Mutating a nanobody against a RING-type E3 ubiquitin transferase

The target was a RING-type E3 ubiquitin transferase from Phasianidae.

Target sequence: GSEESLEERAREDYRCTICLDNISNMACVDPCFHRFCFGCIQRWATTRAVCPLCRQPIDRMLNNTGRSTDP

Starting nanobody, numbered sequentially along the chain: DVQLVESGGGSVQAGGSLRLSCAASGRTSSIATMAWFRQAPGKEREFVVAILLSYDYPSYADSVKGRFTISVDNAKDTVYLQMNSLKPEDTAVYYCAARAYDEGGYRPTTYWGLGTQVTVSS

The predicted pose of the binder on its target:
Amino acid sequence: GSEESLEERAREDYRCTICLDNISNMACVDPCFHRFCFGCIQRWATTRAVCPLCRQPIDRMLNNTGRSTDP
Amino acid sequence: DVQLVESGGGSVQAGGSLRLSCAASGRTSSIATMAWFRQAPGKEREFVVAILLSYDYPSYADSVKGRFTISVDNAKDTVYLQMNSLKPEDTAVYYCAARAYDEGGYRPTTYWGLGTQVTVSS
């Protein structure tokens, strides 16, 4: 039997659940640390205070550099 | 696991309309997002539209905004893509995709259908 390849796992780790496309300009939500395209999660967060993936409250959003970008 | 079956593809003249369907089966309650992608001959597969099912929250590619509309059935296991004002540039194989979490909600997996052909002639 074969396991999921490292390439397949990396692709799924870096796929945006909002648009299902490859993540460009990554954002990570705190405290659940799920990843999204920055534009996708930024637009989502203007009207909703929960992670679209796990529904936990969003405390803040972190960009690639780890800085908070809460709207 | 999740299985996806597309239908509704076909041929139309420019300016026409088609409605695609994607029926999901299997672990459908674990699906967070369903989407349509398309691939024209000789081109990379490209994003068309996605919808966060539990929120009824769609995201469209700029090239289809205003012409395509995604919708979901009441059971949230079938999505539809209404394609209006079709252009020859919309000619492609359209693939349904679903992103679902594993048991326990820890690991997302993306599932793909086999695709349905859409051909728009000028």
């Amino acid at each position: 039997g074969s396991e999921e390849s490292l390439e397949e796992r990396a692709r799924e780790d870096y796929r945006c659940t909002i648009c299902l496309d490859n993540i460009s300009n990554m954002a990570c939500v705190d405290p659940c640390f799920h990843r999204f395209c920055f534009g996708c999660i930024q637009r989502w967060a203007t009207t909703r205070a929960v992670c679209p993936l796990c529904r936990q409250p969003i405390d803040r959003m972190l960009n690639n550099t780890g800085r908070s970008t809460d709207p | 696991d999740v299985q996806l079956v597309e239908s509704g593809g076909g041929s139309v003249q420019a300016g026409g309309s088609l409605r695609l369907s994607c029926a999901a089966s299997g672990r459908t309650s674990s699906i967070a997002t369903m989407a349509w992608f398309r691939q024209a001959p000789g081109k990379e597969r490209e994003f068309v539209v996605a919808i966060l099912l539990s929120y009824d929250y769609p995201s469209y590619a700029d090239s289809v905004k205003g012409r395509f509309t995604i919708s979901v059935d009441n059971a949230k296991d079938t999505v539809y893509l209404q394609m209006n004002s079709l252009k020859p540039e919309d000619t492609a194989v359209y693939y349904c995709a679903a992103r679902a979490y594993d048991e326990g909600g820890y690991r997302p997996t993306t599932y793909w259908g086999l695709g349905t052909q859409v051909t728009v002639s000028s």

Nothing here was measured at the bench; the structures and the outcomes alike were computed predictions.

The first step was T33→I in the binder's CDR1. The variant was predicted to bind far less tightly than its parent, the starting design. T33 had hydrogen-bonded to the backbone of target T17 and rested against T17 and L20. With isoleucine there, the model could not place the binder reliably. Isoleucine is branched like threonine but is larger and has no hydroxyl, so a lost hydrogen bond or crowding may have been responsible. The mutation was dropped.

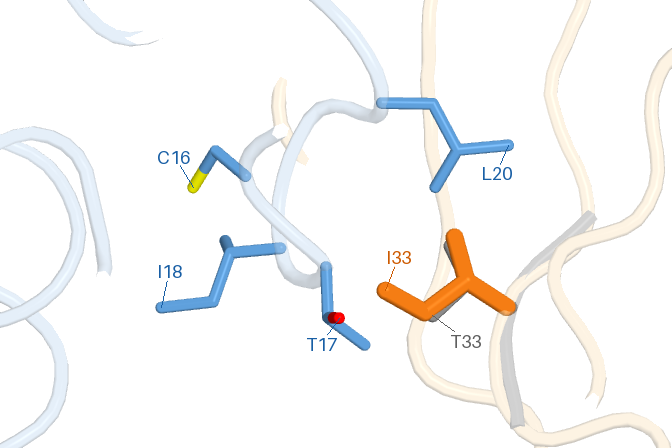
T33→I, overlaid on the parent's pose near target T17 and L20, with the old side chain gray, the new one orange and target residues blue. In every panel, a dashed line is a polar contact in that particular model; some don't hold up in repeat predictions, and the text doesn't count them.

Step 2 swapped in L52→V/Y55→D in CDR2, which was expected to leave the nanobody a weaker binder. Binder L52 had lain against target I18, W44 and P52, and binder Y55 against W44, R48, P52 and R55. Both replacements were smaller, but the variant had no dependable modelled structure to show what that did. The loss could not be assigned to either mutation, and the parent stayed.

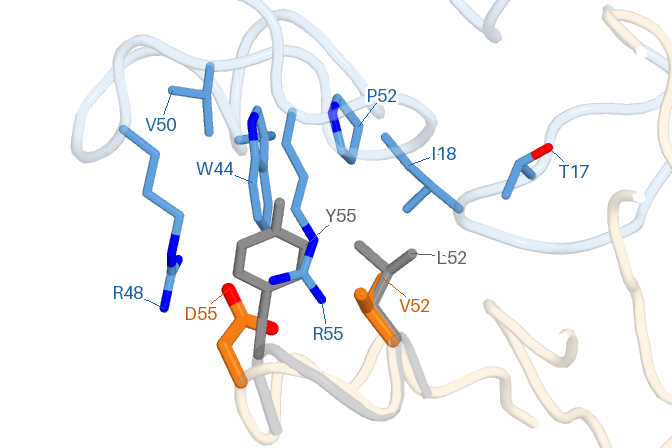
L52→V/Y55→D, overlaid on the parent's pose among target I18, W44, R48, P52 and R55.

Step 3 made A32→I/Y55→D, in CDR1 and CDR2. Set against the parent, this variant was predicted to be a stronger binder. Binder A32 had only grazed target T17 and L53, whereas I32 settled against T17. Binder D55 kept contact with target W44 and formed salt bridges with R48 and R55, a natural pairing for a carboxylate beside positively charged arginines. Elsewhere, binder P108 came against target L53, and binder R99 lost its hydrogen bond to the backbone of target R15.

Y55→D had now appeared in both a loss and a gain, so its companion mutation evidently mattered, and neither change could take sole credit. This variant became the parent.

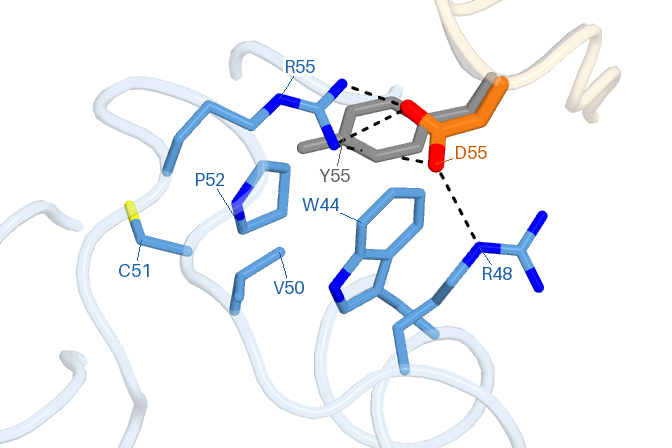
Y55→D beside target W44, R48, P52 and R55.

Step 4 was R99→Y in CDR3, which, per the model, probably impaired recognition severely. Binder R99 had formed a salt bridge with target E12 and hydrogen bonds to T17 and the E12 backbone. Tyrosine preserved the close contact with target R15, T17 and L20 but made none of those polar interactions, and binder I32 also lost touch with T17. Removing a positive charge from beside target R15 might have seemed helpful, yet the arginine's bonds apparently outweighed any repulsion. R99 was retained.

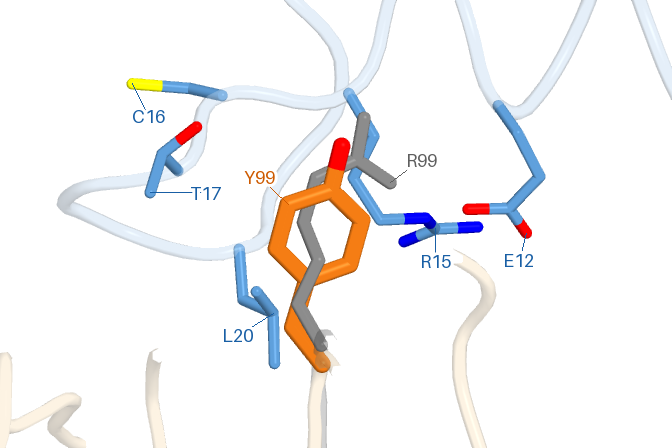
R99→Y among target E12, R15, T17 and L20.

Step 5 combined Y57→D/P108→N, and the complex was computed to hold together far less tightly than the parent's. In CDR2, binder Y57 had hydrogen-bonded to target R43 and the W44 backbone while lying along R43, W44 and R48. In CDR3, P108 had met target L53. The variant's placement was uncertain. Aspartate could complement the arginines in charge, but it lacks tyrosine's reach and broad ring, and losing proline may also have loosened CDR3. Neither mutation was kept.

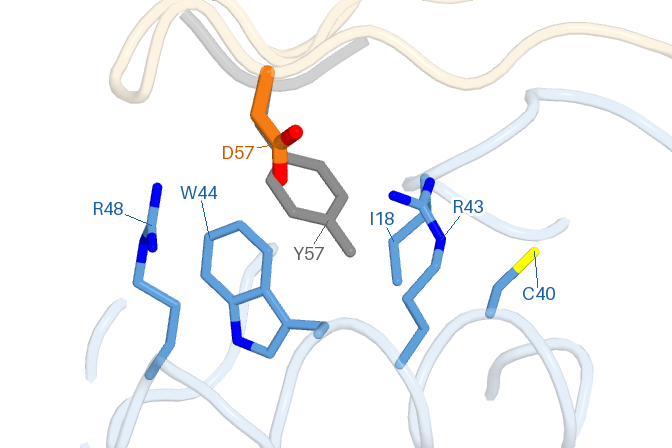
Y57→D, overlaid on the parent's pose near target R43, W44 and R48.

In step 6, swapping in R99→M/P108→I was predicted to leave a much weaker binder. No reliable arrangement of the complex emerged. Methionine is long and flexible, but it cannot reproduce the bonds from binder R99 to target E12 and T17. That fitted the tyrosine result, although replacing the proline beside target L53 could have contributed too. The parent was unchanged.

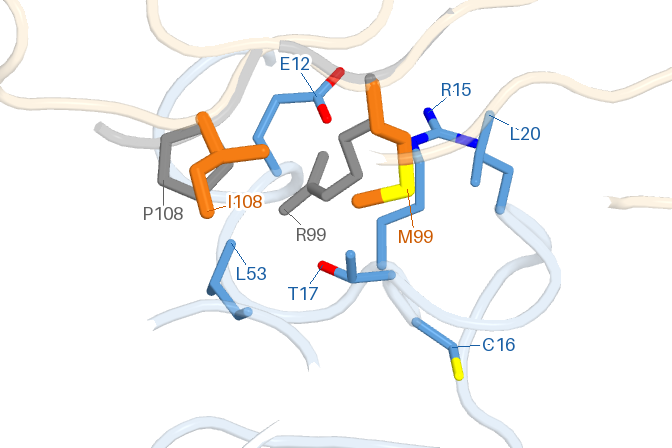
R99→M/P108→I, overlaid on the parent's pose with target E12, R15, T17, L20 and L53.

Step 7 introduced D102→S/P108→A, both in CDR3. Compared with the parent, the variant was a weaker binder in the prediction. Binder position 102 had no consistent contact with the target before or after. A108 only brushed target E12 and L53, where proline had sat firmly against L53. The visible loss was therefore at 108, though an effect of D102→S on the loop could not be excluded. The pair was discarded.

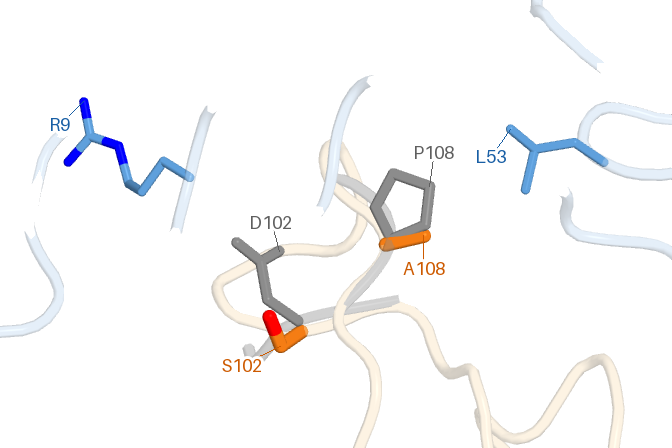
D102→S/P108→A with target R9 and L53.

Step 8 was P108→S/T110→V, which the model suggested would greatly impair recognition. Besides the contact of binder P108 with target L53, the parent had hydrogen bonds from T110, also in CDR3, to target E12 and R15. Valine has nearly the shape of threonine, but its side chain cannot hydrogen-bond. That was a plausible cost, though an uncertain structure and the accompanying proline mutation left the cause open. Neither went forward.

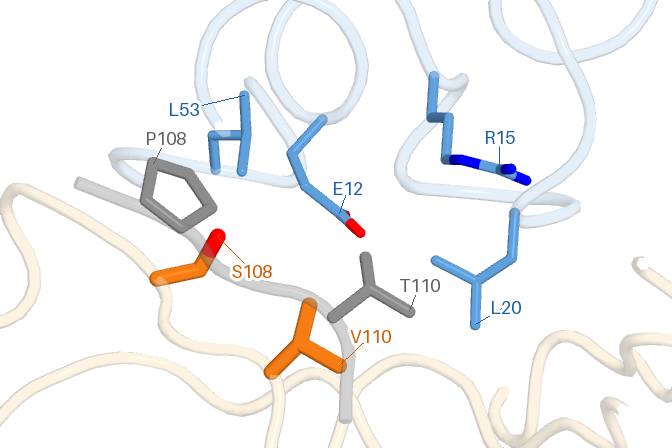
P108→S/T110→V near target E12, R15 and L53.

Step 9 made Y57→L alone, and the variant was predicted to bind far less tightly than the parent. The model found no trustworthy position for it on the target. Leucine is hydrophobic, but it offers neither the flat ring that had lain along target R43, W44 and R48 nor a hydroxyl for hydrogen bonding. As a single mutation, it showed that the prediction depended on binder Y57, without separating ring from hydroxyl. The tyrosine stayed.

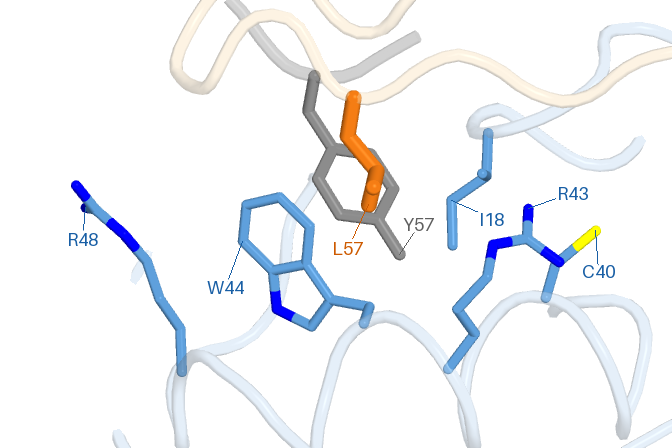
Y57→L beside target R43, W44 and R48.

Step 10 swapped in S59→I in CDR2, which was expected to leave an about equally good binder. Serine had hydrogen-bonded to target R43, while isoleucine leaned on target I18 instead, and binder R99 regained its hydrogen bond to the backbone of target R15. The lost polar contact and these gains seemed roughly to cancel. With no clear advantage, the parent kept S59.

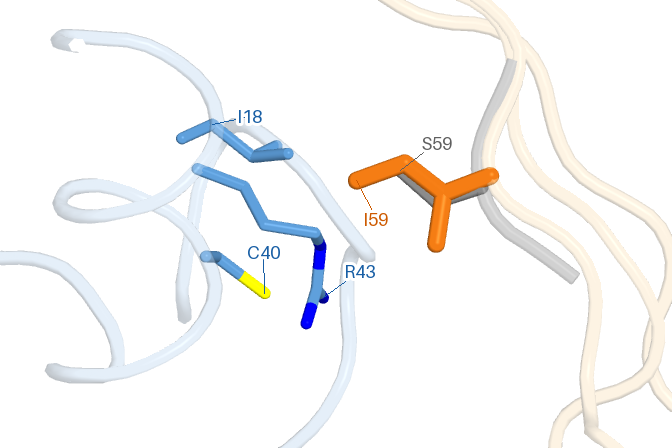
S59→I near target I18, C40 and R43.

Step 11 was I32→Q in CDR1. Set against the parent, the variant was modelled as a far weaker binder. Isoleucine had rested against target T17, but glutamine only skimmed T17 and L53. Binder R99 also lost its hydrogen bond to target T17, and binder P108 its contact with L53. A branched hydrophobic side chain at 32 may thus have helped seat CDR3 in a way that flexible, polar glutamine could not. I32 was retained.

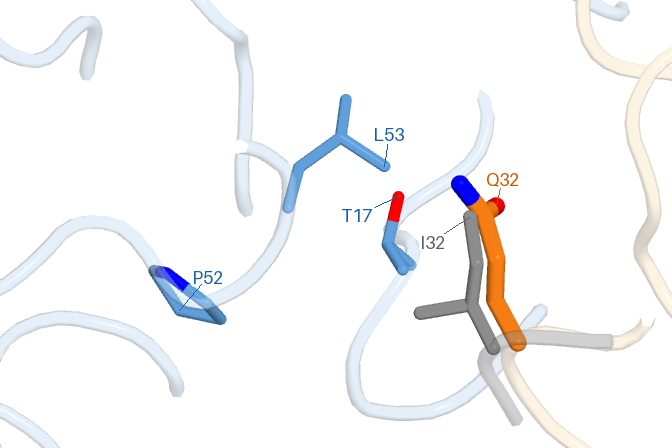
I32→Q with target T17, P52 and L53.

Step 12 paired S59→D/R107→L, which, per the model, probably damaged recognition badly. Binder S59 had hydrogen-bonded to target R43, and binder R107, in CDR3, had made only glancing contact with target R9. An aspartate near R43 looked reasonable on charge alone, and the variant could not be placed with confidence, so the contacts did not explain the size of the loss. The parent stood.

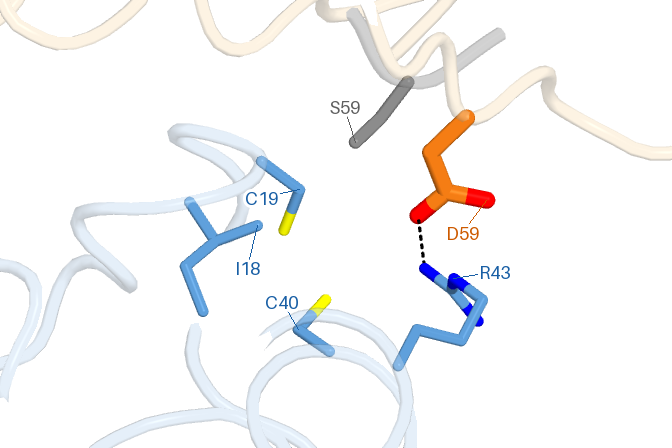
S59→D near target I18, C19, C40 and R43.

Step 13 made L52→V/S54→E in CDR2, and the variant was predicted to bind more tightly than the parent. Binder L52 had touched target W44 and P52, and V52 kept only W44. Binder S54 had hydrogen-bonded to target R55, whereas E54 lay against that arginine. Extra negative charge near R55 may have helped even without a steady salt bridge, but the contacts showed no obvious gain. L52→V had also been part of the loss in step 2, so its own contribution remained unknown. Both mutations passed into the new parent.

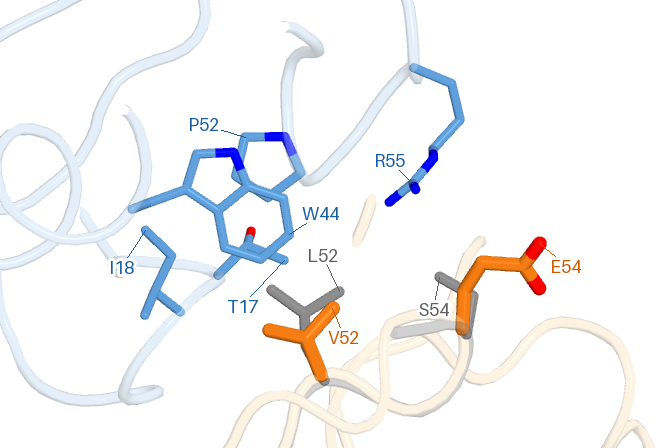
L52→V/S54→E beside target W44, P52 and R55.

In step 14, swapping in G104→S in CDR3 was predicted to leave the nanobody a stronger binder. Neither glycine nor serine touched the target consistently. The visible change lay in CDR2, where binder Y57 and S59 recovered hydrogen bonds to target R43 that had been present in an earlier parent. Serine restricts the backbone more than glycine and might have steadied the loop, but no local contact explained the gain. The variant became the parent.

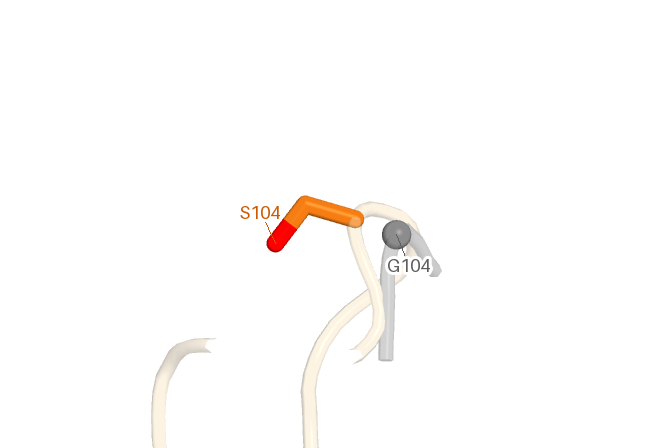
G104→S, with no target residue close enough to be drawn.

Step 15 was D55→Y/P108→A. Relative to the parent, this variant was computed to be a far weaker binder. Restoring tyrosine at binder position 55 gave contact with target W44, R48 and V50 but removed the aspartate's salt bridge to target R55. A108 again only brushed target E12 and L53. New salt bridges from binder E54 to target R55 and from binder R107 to target D13 did not compensate, a reminder that added bonds need not improve a design. Either mutation could have been costly, and both were dropped.

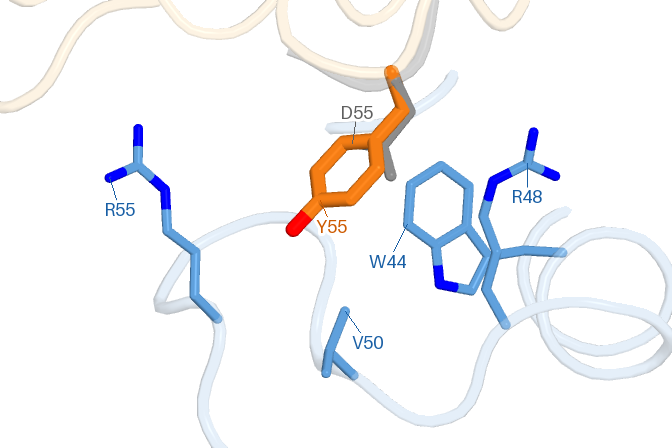
D55→Y among target W44, R48, V50 and R55.

Step 16 combined D55→Q/R99→F, which the model indicated would probably impair recognition severely. The variant had no reliable bound arrangement. Glutamine removed the charge with which binder D55 had paired with target R55, and phenylalanine removed the group with which binder R99 had bonded to target E12, R15 and T17. The result agreed with the earlier R99 replacements and so said little about D55→Q itself. The parent remained.

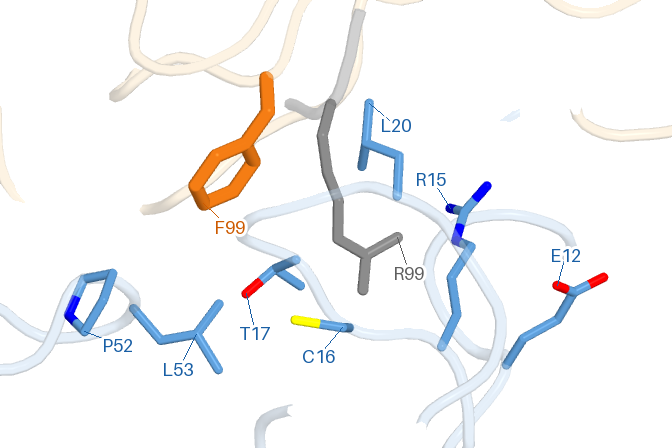
R99→F near target E12, R15, T17 and L20.

Step 17 made A97→G/Y101→T in CDR3, and the variant was predicted to bind about as tightly as the parent. Binder position 97 scarcely reached target L20 in either form. Binder Y101 had rested on target L53, while T101 made no consistent contact, which suggested that the ring was dispensable in this setting. The parent was kept.

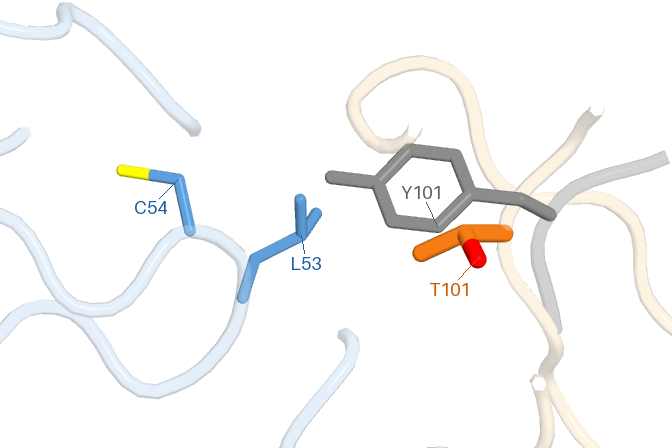
Y101→T beside target L53 and C54.

The best design was the one from step 14, carrying A32→I/L52→V/S54→E/Y55→D/G104→S. It was predicted to bind far better than the starting nanobody, and its interface was modelled with confidence.

Final sequence: DVQLVESGGGSVQAGGSLRLSCAASGRTSSIITMAWFRQAPGKEREFVVAIVLEDDYPSYADSVKGRFTISVDNAKDTVYLQMNSLKPEDTAVYYCAARAYDESGYRPTTYWGLGTQVTVSS

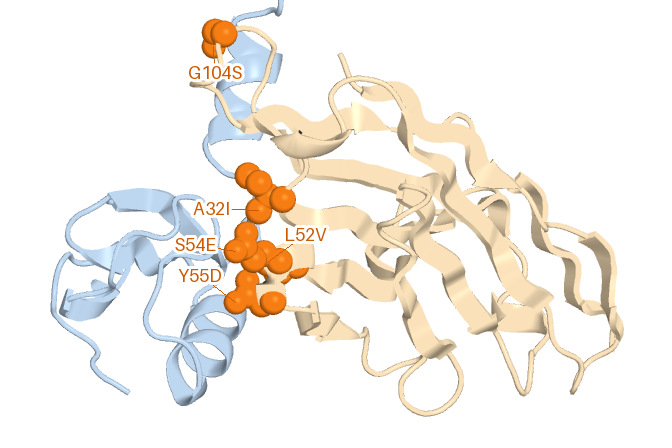
The whole final complex, with the target pale blue, the binder pale orange and the side chains that differ from the start as orange spheres.

Taken together, the predictions favored a binder that met the target's E12 to L20 stretch with specific polar groups: arginine at 99, threonine at 33 and, on less direct evidence, threonine at 110. Beside them, hydrophobic isoleucine at binder position 32 suited target T17. Binder A35, F37, F47 and A50 covered target C19, L20 and D21, but were never varied.

Around target R43, W44, R48 and R55, the predictions favored tyrosine at binder position 57, with acidic residues at 54 and 55 and valine at 52, although those three arrived only in paired mutations. In CDR3 they preferred serine to glycine at 104. Proline at 108, against target L53, also seemed worth keeping, since every variant without it fared worse, though it was never changed alone.

The changes to avoid were hydrophobic or aromatic replacements for binder R99, isoleucine at 33, glutamine at 32, and loss of the tyrosine at 57. The predictions left more freedom at 59, which accepted isoleucine, and at 97 and 101, which together tolerated smaller residues.